The target is a DUF6680 family protein from Bradyrhizobium; the label DUF marks a domain of unknown function, and the sequence used here may be only one domain of the full protein.

Target sequence: MEGFREKNARRLTIFRTLMATRATNQSPAHVEALNAAPIDFYKDKQVMDAWEEYFMHLTSEPGNNPTWGPRRVDLFVKLLALIGAKVGYDFNVAQMNRIYFPNGRSRHR

The site is a surface built from helices and the loops beside them. One part is acidic, with target residues Asp49, Glu52 and Glu53. Close by are two positive charges, Lys43 and Lys45, and a set of greasy or aromatic residues: Pro38, Ile39, Tyr42, Trp51, Phe55 and Met56. A binder therefore meets charge and hydrophobic surface side by side. Everything below, structures and outcomes alike, is computed; no laboratory measurement of binding supports it.

The binder is a nanobody, a single antibody domain that usually grips its target through three loops, CDR1, CDR2 and CDR3, held on a framework. Its residues are numbered sequentially along the chain.

Starting binder sequence: QVQLQESGGGLVQAGGSLRLSCAVSGITISDYNMYWYRQAPGKQRELVAIIRDDGSTLYADSAKGRFTISRDNTKNTVYLQMDNLKPEDTAVYYCNARNSSGQYWGQGTQVTVSS

Computed backbone of the complex, before any changes:
Amino acid sequence: MEGFREKNARRLTIFRTLMATRATNQSPAHVEALNAAPIDFYKDKQVMDAWEEYFMHLTSEPGNNPTWGPRRVDLFVKLLALIGAKVGYDFNVAQMNRIYFPNGRSRHR
Amino acid sequence: QVQLQESGGGLVQAGGSLRLSCAVSGITISDYNMYWYRQAPGKQRELVAIIRDDGSTLYADSAKGRFTISRDNTKNTVYLQMDNLKPEDTAVYYCNARNSSGQYWGQGTQVTVSS
Repeated sequence: MEGFREKNARRLTIFRTLMATRATNQSPAHVEALNAAPIDFYKDKQVMDAWEEYFMHLTSEPGNNPTWGPRRVDLFVKLLALIGAKVGYDFNVAQMNRIYFPNGRSRHR
Repeated sequence: QVQLQESGGGLVQAGGSLRLSCAVSGITISDYNMYWYRQAPGKQRELVAIIRDDGSTLYADSAKGRFTISRDNTKNTVYLQMDNLKPEDTAVYYCNARNSSGQYWGQGTQVTVSS
């Protein structure tokens, strides 16, 4: 039977994996962690709302929309901050955005 | 054995409407979040509409104002009403059910919108 400790361990693994792979968002590990979130956080409305908003944007066509990329990052950072809070990390969106883009620029710079 | 069976696809002219159904057996859809995805040839699978276990909904920008997801828990069936269809809506449409136990997929139904 699955207990509270086992669920929290899976949630922590999701958070740590998303953090570790945040610059490689198409890596298999990143994608697997992202896809696990709606299962392990199913009853958590804040996380699920953020996940669904992010995933819906992520699967949409970018087209010629210049804000598609920045919106993807904003939605991901929000999701990451919420997941982090549930597993014991007390970061807000601004702090998570600084962790993700420490100089306000992408990793390829 | 869990089965999700989509139906209601077909060929329709631009501006027309279709209603997709996802008939579910083996699980109770009120215990799941229900999703409609679509996949056009050569493109990644796109999440188009969500109806959550509490009845709230969310739509992709490409679907807002044209598509309506609904569920009938007594028939264990999810619907996607698609109005004002465009050629860009041409795809295989998939039903997906997800909760803390896992997820299930249907086999899809083809929607083709002619110009």

In the starting model, CDR1 residue Tyr35 hydrogen-bonds to target Glu52. In CDR2, Ile50 and Leu58 pack on target Glu52 and Met56, Arg52 forms salt bridges with target Asp49 and Glu52, and Asp53 hydrogen-bonds to target Tyr42. In CDR3, Arg98 packs on target Pro38 and Ile39, while Asn99 and Ser100 pack on target Tyr42. This design is the first incumbent, and each candidate is compared with the incumbent of its moment.

The first candidate carries two CDR2 mutations, D53M and L58S. Toward the target, it is predicted to be much the weaker binder, so the incumbent stays. Asp53 had hydrogen-bonded to target Tyr42, and Leu58 had packed on target Glu52 and Met56. The model finds no trustworthy placement for the new pair, so their contacts can't be read. Possibly the loss of a polar group at 53 and of greasy bulk at 58 both hurt, but the two effects can't be separated.

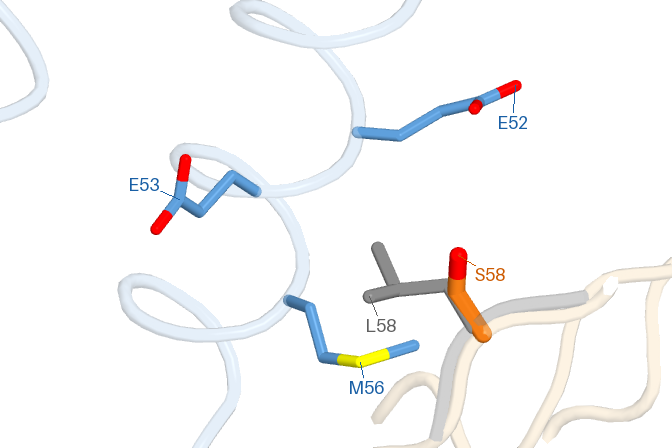
L58S laid onto the earlier design's pose, with the old side chain gray, the new one orange, and target residues Glu52, Glu53 and Met56 blue. Only one of the repeated predictions is pictured each time, with dashes for its possible hydrogen bonds; the discussion ignores those that don't recur across predictions.

The next candidate has a single mutation, I50S, also in CDR2. In terms of binding, I50S is a predicted improvement over the incumbent, and it is carried forward. Ile50 packed on target Glu52 and Met56; Ser50 hydrogen-bonds to Glu52 instead. A likely reason is that a small polar side chain suits a charged glutamate better than a purely greasy one does. Binder Gln44 and Asp53 also gain packing, on target Thr59 and Tyr42.

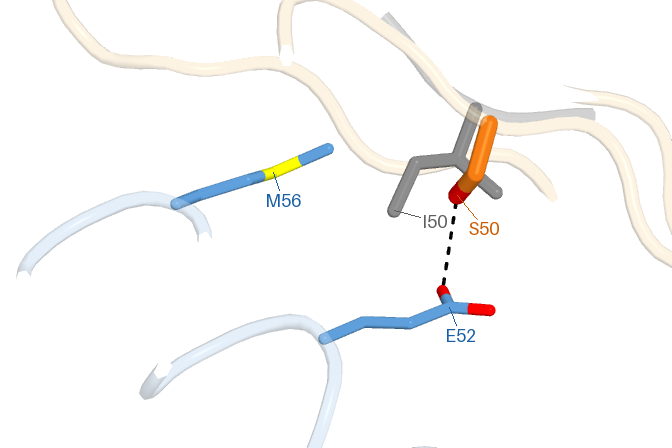
I50S beside target residues Glu52 and Met56.

Onto this new incumbent go Y35R in CDR1 and R98K in CDR3. Once both are adopted, the binder is predicted to bind the target far more loosely, and neither is kept. Tyr35 had packed on and hydrogen-bonded to target Glu52, and Arg98 had packed on target Pro38 and Ile39. The variant's modelled pose is too uncertain to show what replaces those contacts, and nothing here says which mutation does the damage.

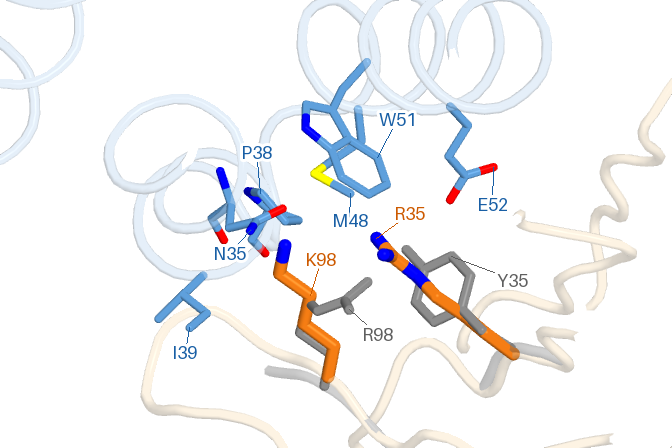
Y35R and R98K laid onto the earlier design's pose, near target residues Pro38, Ile39, Trp51 and Glu52.

Position 35 changes again in the following candidate, which pairs Y35L with D53S. If the two are applied to the binder, predicted binding goes down by a wide margin, and the incumbent remains. Leu35 only grazes target Glu52, where Tyr35 both packed and hydrogen-bonded. Ser53 keeps no steady contact, where Asp53 had hydrogen-bonded to target Tyr42 and paired with the positive charge of target Lys43. Leucine can't form a side-chain hydrogen bond and serine carries no charge, which plausibly explains these lost contacts, though not how much each mutation costs.

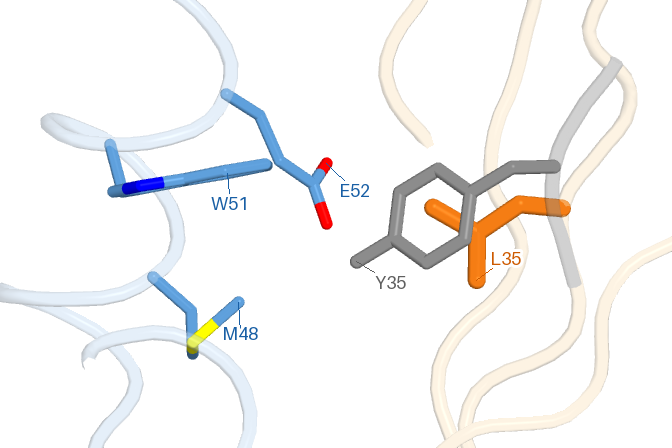
Y35L near target residues Met48, Trp51 and Glu52.

Next come D53E in CDR2 and R98K in CDR3. Relative to the incumbent, the pair seems, by prediction, to favor complex formation with the target, and both mutations are carried forward. Glu53 packs on target Tyr42 and Lys43, although the earlier hydrogen bond and salt bridge are no longer seen. Lys98 keeps the packing on target Pro38 but not on Ile39. Elsewhere, Tyr35 gains packing on target Trp51, while Tyr37 loses Phe55 and Asp54 loses its salt bridge with Lys45. With losses and gains so mixed, the contacts don't clearly explain the improvement, and the credit can't be divided.

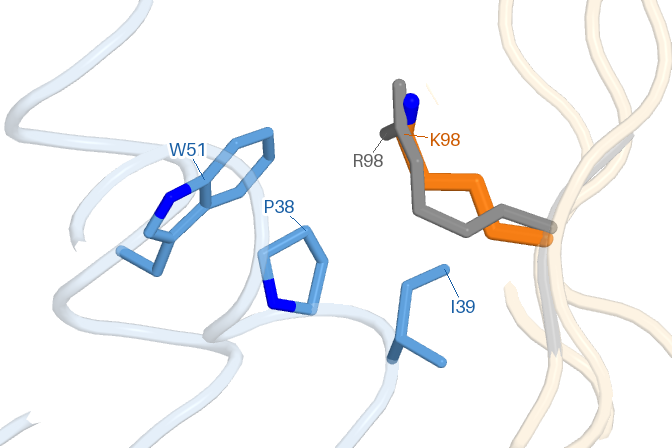
R98K near target residues Pro38, Ile39 and Trp51.

Another candidate returns two CDR2 positions to their starting residues, through S50I and E53D. Toward the target, it is predicted to be the weaker binder, so Ser50 and Glu53 stay. Ile50 goes back to packing on target Glu52 and Met56, and the hydrogen bond from Ser50 to Glu52 disappears. Asp53 regains a hydrogen bond to target Tyr42 but no longer packs on Lys43. The result agrees with the earlier gain from I50S alone, where a polar side chain facing Glu52 seemed to help; the share due to position 53 stays open.

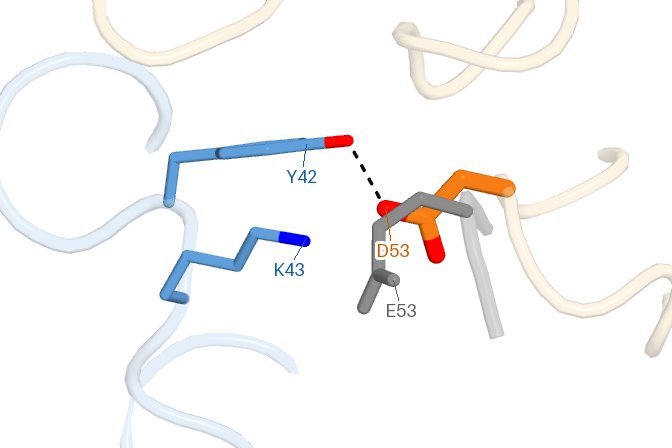
E53D beside target residues Tyr42 and Lys43.

L58K in CDR2 and K98L in CDR3 come together in the next candidate. In terms of binding, the pair is a predicted improvement over the incumbent, and both become part of it. Leu58 packed on target Glu52 and Met56; Lys58 keeps both, reaches Asp49 as well, and forms a salt bridge with it. Leu98 packs on target Pro38 and Ile39, where Lys98 had touched only the proline. The chemistry fits at both places, positive charge against acid and greasy side chain against greasy surface, but the two contributions are not separated.

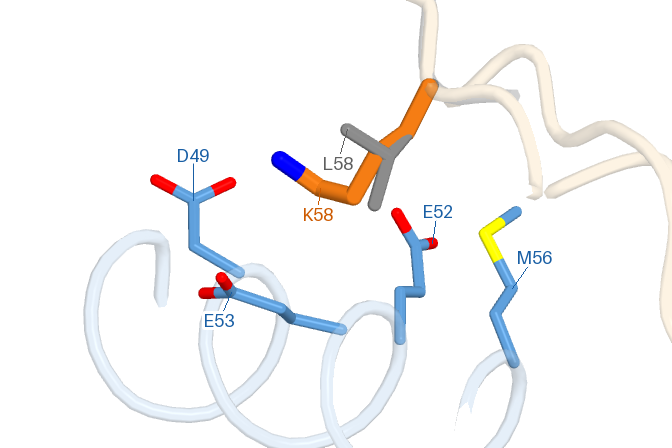
L58K among target residues Asp49, Glu52, Glu53 and Met56.

Y35R now returns, this time alone. Once it is adopted, the binder is predicted to bind the target far more loosely, so Tyr35 stays. Tyr35 packs on target Trp51 and Glu52 and hydrogen-bonds to Glu52; Arg35 keeps only the packing on Trp51. Opposite charge alone evidently doesn't secure a contact with Glu52 here. Changes spread to neighbors too: Gln44 and Leu47 lose contacts with target Thr59, and Arg52 no longer packs on Glu52. Losing the tyrosine's combined contacts probably matters, and this time no second mutation clouds the reading.

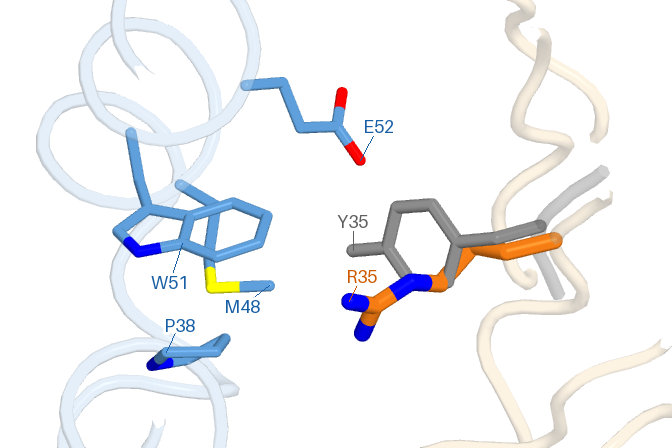
Y35R near target residues Pro38, Met48, Trp51 and Glu52.

The next two mutations, S56I and K58R, are both in CDR2. If they are applied to the binder, predicted binding stays flat, and the incumbent is unchanged. Ser56 has no steady contact with the target, and Ile56 merely brushes target Lys45. Arg58 forms salt bridges with target Asp49 and Glu52 and still packs on Glu52 and Met56. Lysine and arginine are both positively charged, which probably makes them near equivalents beside these acids.

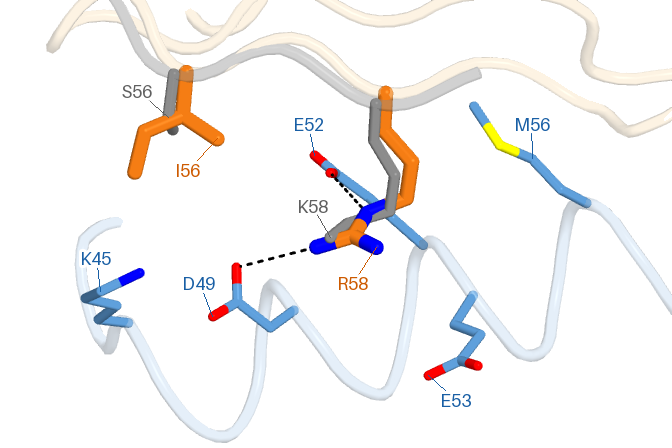
S56I and K58R near target residues Lys45, Asp49, Glu52 and Met56.

Y35I in CDR1 joins L98E in CDR3 in the following candidate. Relative to the incumbent, the pair seems, by prediction, to disfavor complex formation with the target strongly, and it is set aside. Tyr35 holds target Trp51 and Glu52, and Leu98 packs on target Pro38 and Ile39. No reliable pose emerges for the variant, so the replacements can't be described. Isoleucine lacks the hydroxyl and aromatic ring of tyrosine, and glutamate puts a charge where a greasy side chain had been; either could contribute.

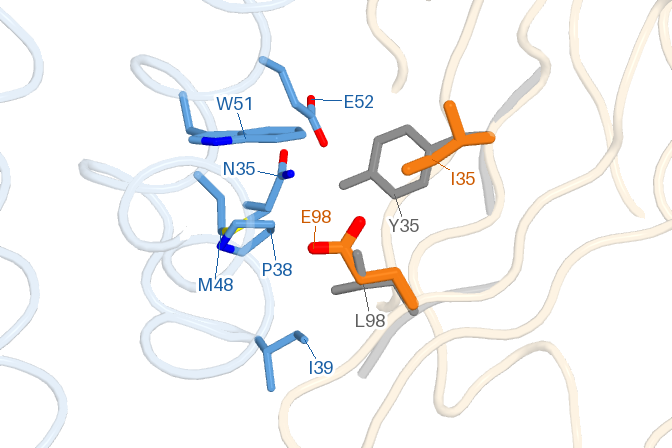
Y35I and L98E laid onto the earlier design's pose, near target residues Pro38, Ile39, Trp51 and Glu52.

R52D and Y59R, both in CDR2, make up the next candidate. Toward the target, it is predicted to be the weaker binder, so Arg52 and Tyr59 remain. Arg52 packs on target Met48 and Glu52 and forms salt bridges with Asp49 and Glu52, despite lying close to the like charge of Lys45. Asp52 reverses the charge: it pairs with Lys45 and gives up both acidic partners. That exchange is a reasonable explanation for the loss. Residue 59 barely meets target Met56 before or after, though its share isn't tested separately.

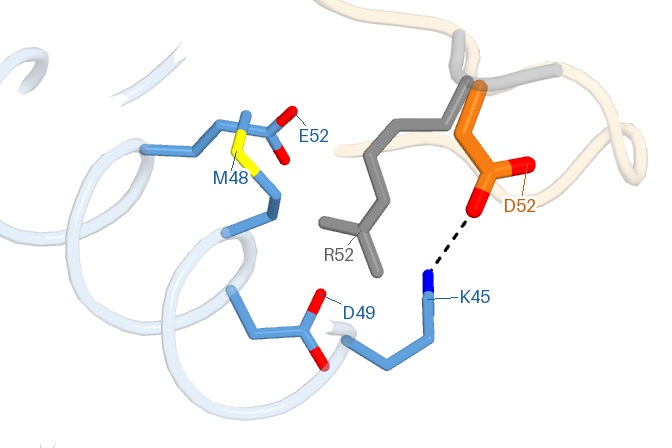
R52D among target residues Lys45, Met48, Asp49 and Glu52.

D31E in CDR1 and Y59F in CDR2 are tried together. In terms of binding, the pair is predicted to be neither a gain nor a loss relative to the incumbent, which is kept. Residue 31 hydrogen-bonds to target Tyr42 through its backbone, and does so with either side chain. Residue 59 stays at the edge, just reaching target Met56. Since D31E keeps the charge and the contact is made by the backbone, a flat result is unsurprising.

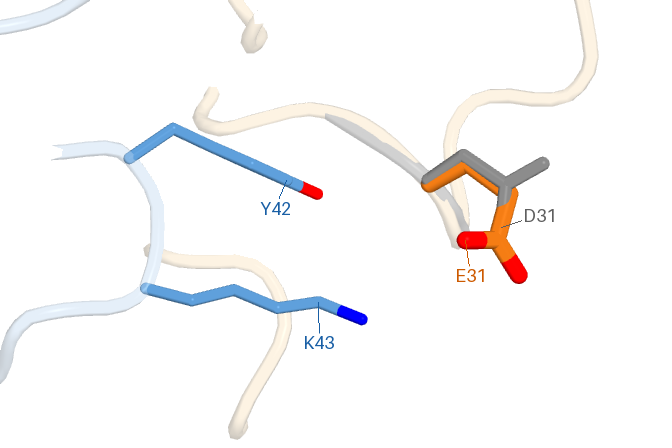
D31E near target residues Tyr42 and Lys43.

Y32V in CDR1 and N99L in CDR3 come next. Once they are adopted, the binder is predicted to bind the target more loosely, and the incumbent stands. Residue 32 has only a marginal contact with target Tyr42, as tyrosine or as valine. Asn99 packs on Tyr42, whereas Leu99 makes only faint contact with Tyr42 and Ile39. Glu53 also loses its packing on Tyr42, and Leu98 its packing on Ile39. The weakened hold on Tyr42 may account for the result, though two mutations are involved.

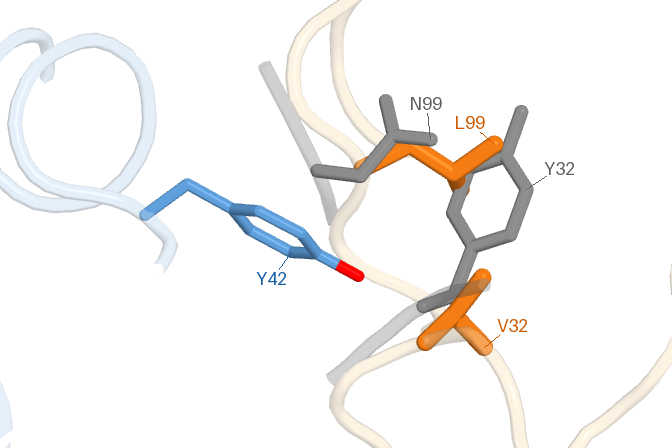
Y32V and N99L beside target residue Tyr42.

Y59F appears again, now with S100D in CDR3. If both are applied to the binder, predicted binding stays flat, and neither is carried forward. Phe59 again just reaches target Met56, and Asp100 packs on target Tyr42 as Ser100 does. The preserved contacts are consistent with the unchanged outcome, even though S100D adds a negative charge.

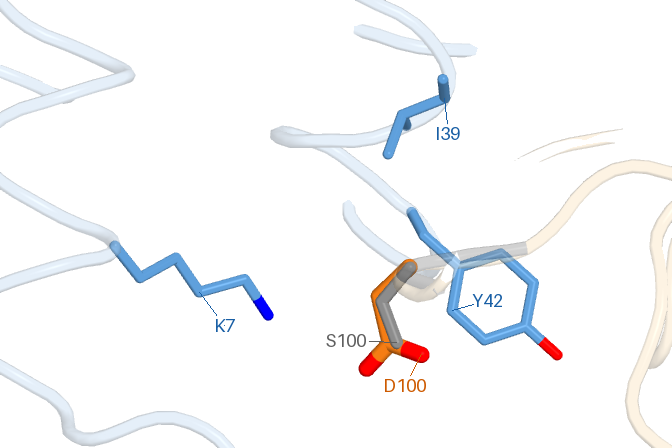
S100D near target residues Lys7, Ile39 and Tyr42.

A single mutation follows at position 99, N99T. Relative to the incumbent, it seems, by prediction, to disfavor complex formation with the target strongly, so Asn99 stays. Thr99 only skims target Tyr42 and Ile39, where Asn99 packs on Tyr42. Binder Asn33 and Glu53 lose their packing on Tyr42 as well. The smaller hold on that tyrosine probably contributes, but the contacts don't fully explain so large a drop.

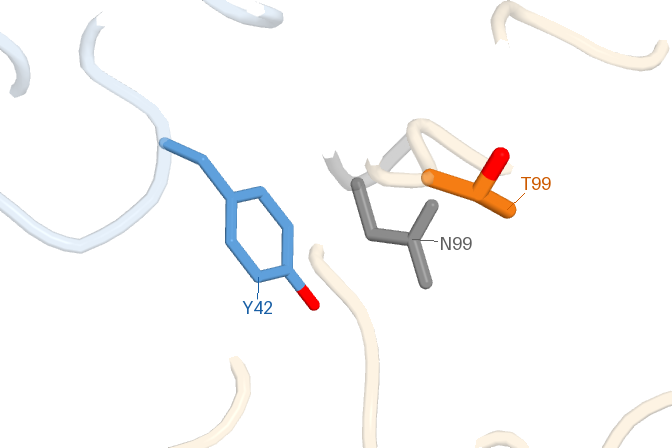
N99T beside target residue Tyr42.

Another candidate combines Y32K in CDR1 with N99Q in CDR3. Toward the target, it is predicted to be the weaker binder, and the incumbent is retained. Lys32 stays as peripheral to target Tyr42 as Tyr32 is. Gln99 has the same amide group as asparagine on a longer side chain, yet makes only slight contact with Tyr42 and Ile39, and Glu53 loses its packing on Tyr42 and Lys43. Polarity alone therefore seems not to be enough at 99, though the two mutations aren't separated.

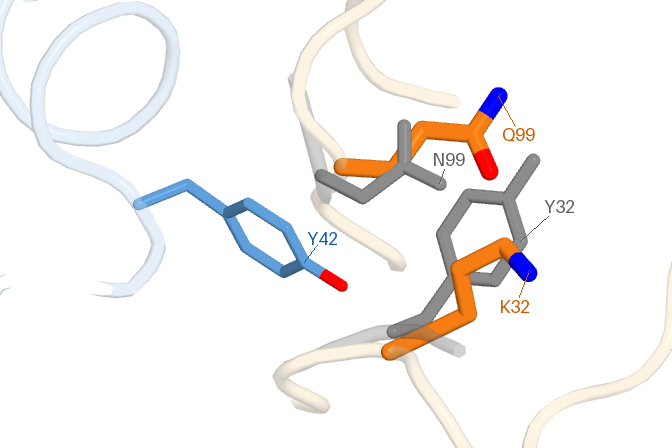
Y32K and N99Q beside target residue Tyr42.

The overall best is thus the incumbent that has stood since L58K and K98L were added. It differs from the start by I50S, D53E, L58K and R98L, and is predicted to bind far more strongly than the starting design.

Final binder sequence: QVQLQESGGGLVQAGGSLRLSCAVSGITISDYNMYWYRQAPGKQRELVASIREDGSTKYADSAKGRFTISRDNTKNTVYLQMDNLKPEDTAVYYCNALNSSGQYWGQGTQVTVSS

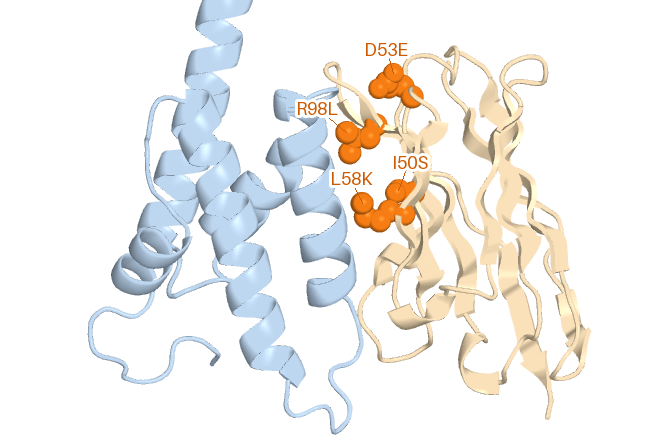
The whole final complex, with the target pale blue, the binder pale orange, and the side chains that differ from the start shown as orange spheres.

What does this target want from a binder? The predictions favor tyrosine at 35, packing on target Trp51 and Glu52 and hydrogen-bonding to Glu52. Arginine, leucine and isoleucine there all accompany large predicted losses, and arginine does so even alone. At 50 they favor a small polar residue: serine improves on isoleucine by itself, and the return to isoleucine, made alongside E53D, is a step back.

Facing target Asp49 and Glu52, they favor positive charge. Arginine at 52 looks better than aspartate, and lysine or arginine at 58 seems to serve equally well, although every test at these two positions included a second mutation. At 53, glutamate belongs to the best design, while methionine and serine appear only in much weaker ones; again, no test isolates the position.

In CDR3, leucine at 98 suits target Pro38 and Ile39, though its benefit is likewise not isolated. Asparagine at 99 is worth keeping for its packing on target Tyr42: threonine alone is predicted to be far worse, and leucine and glutamine appear only in weaker candidates. There is more freedom where the contact is slight, made by the backbone, or preserved: the pairs containing S56I, D31E, Y59F and S100D leave predicted binding about the same. The main things to avoid are losing Tyr35, reversing the charge at 52, and disturbing the packing around target Tyr42.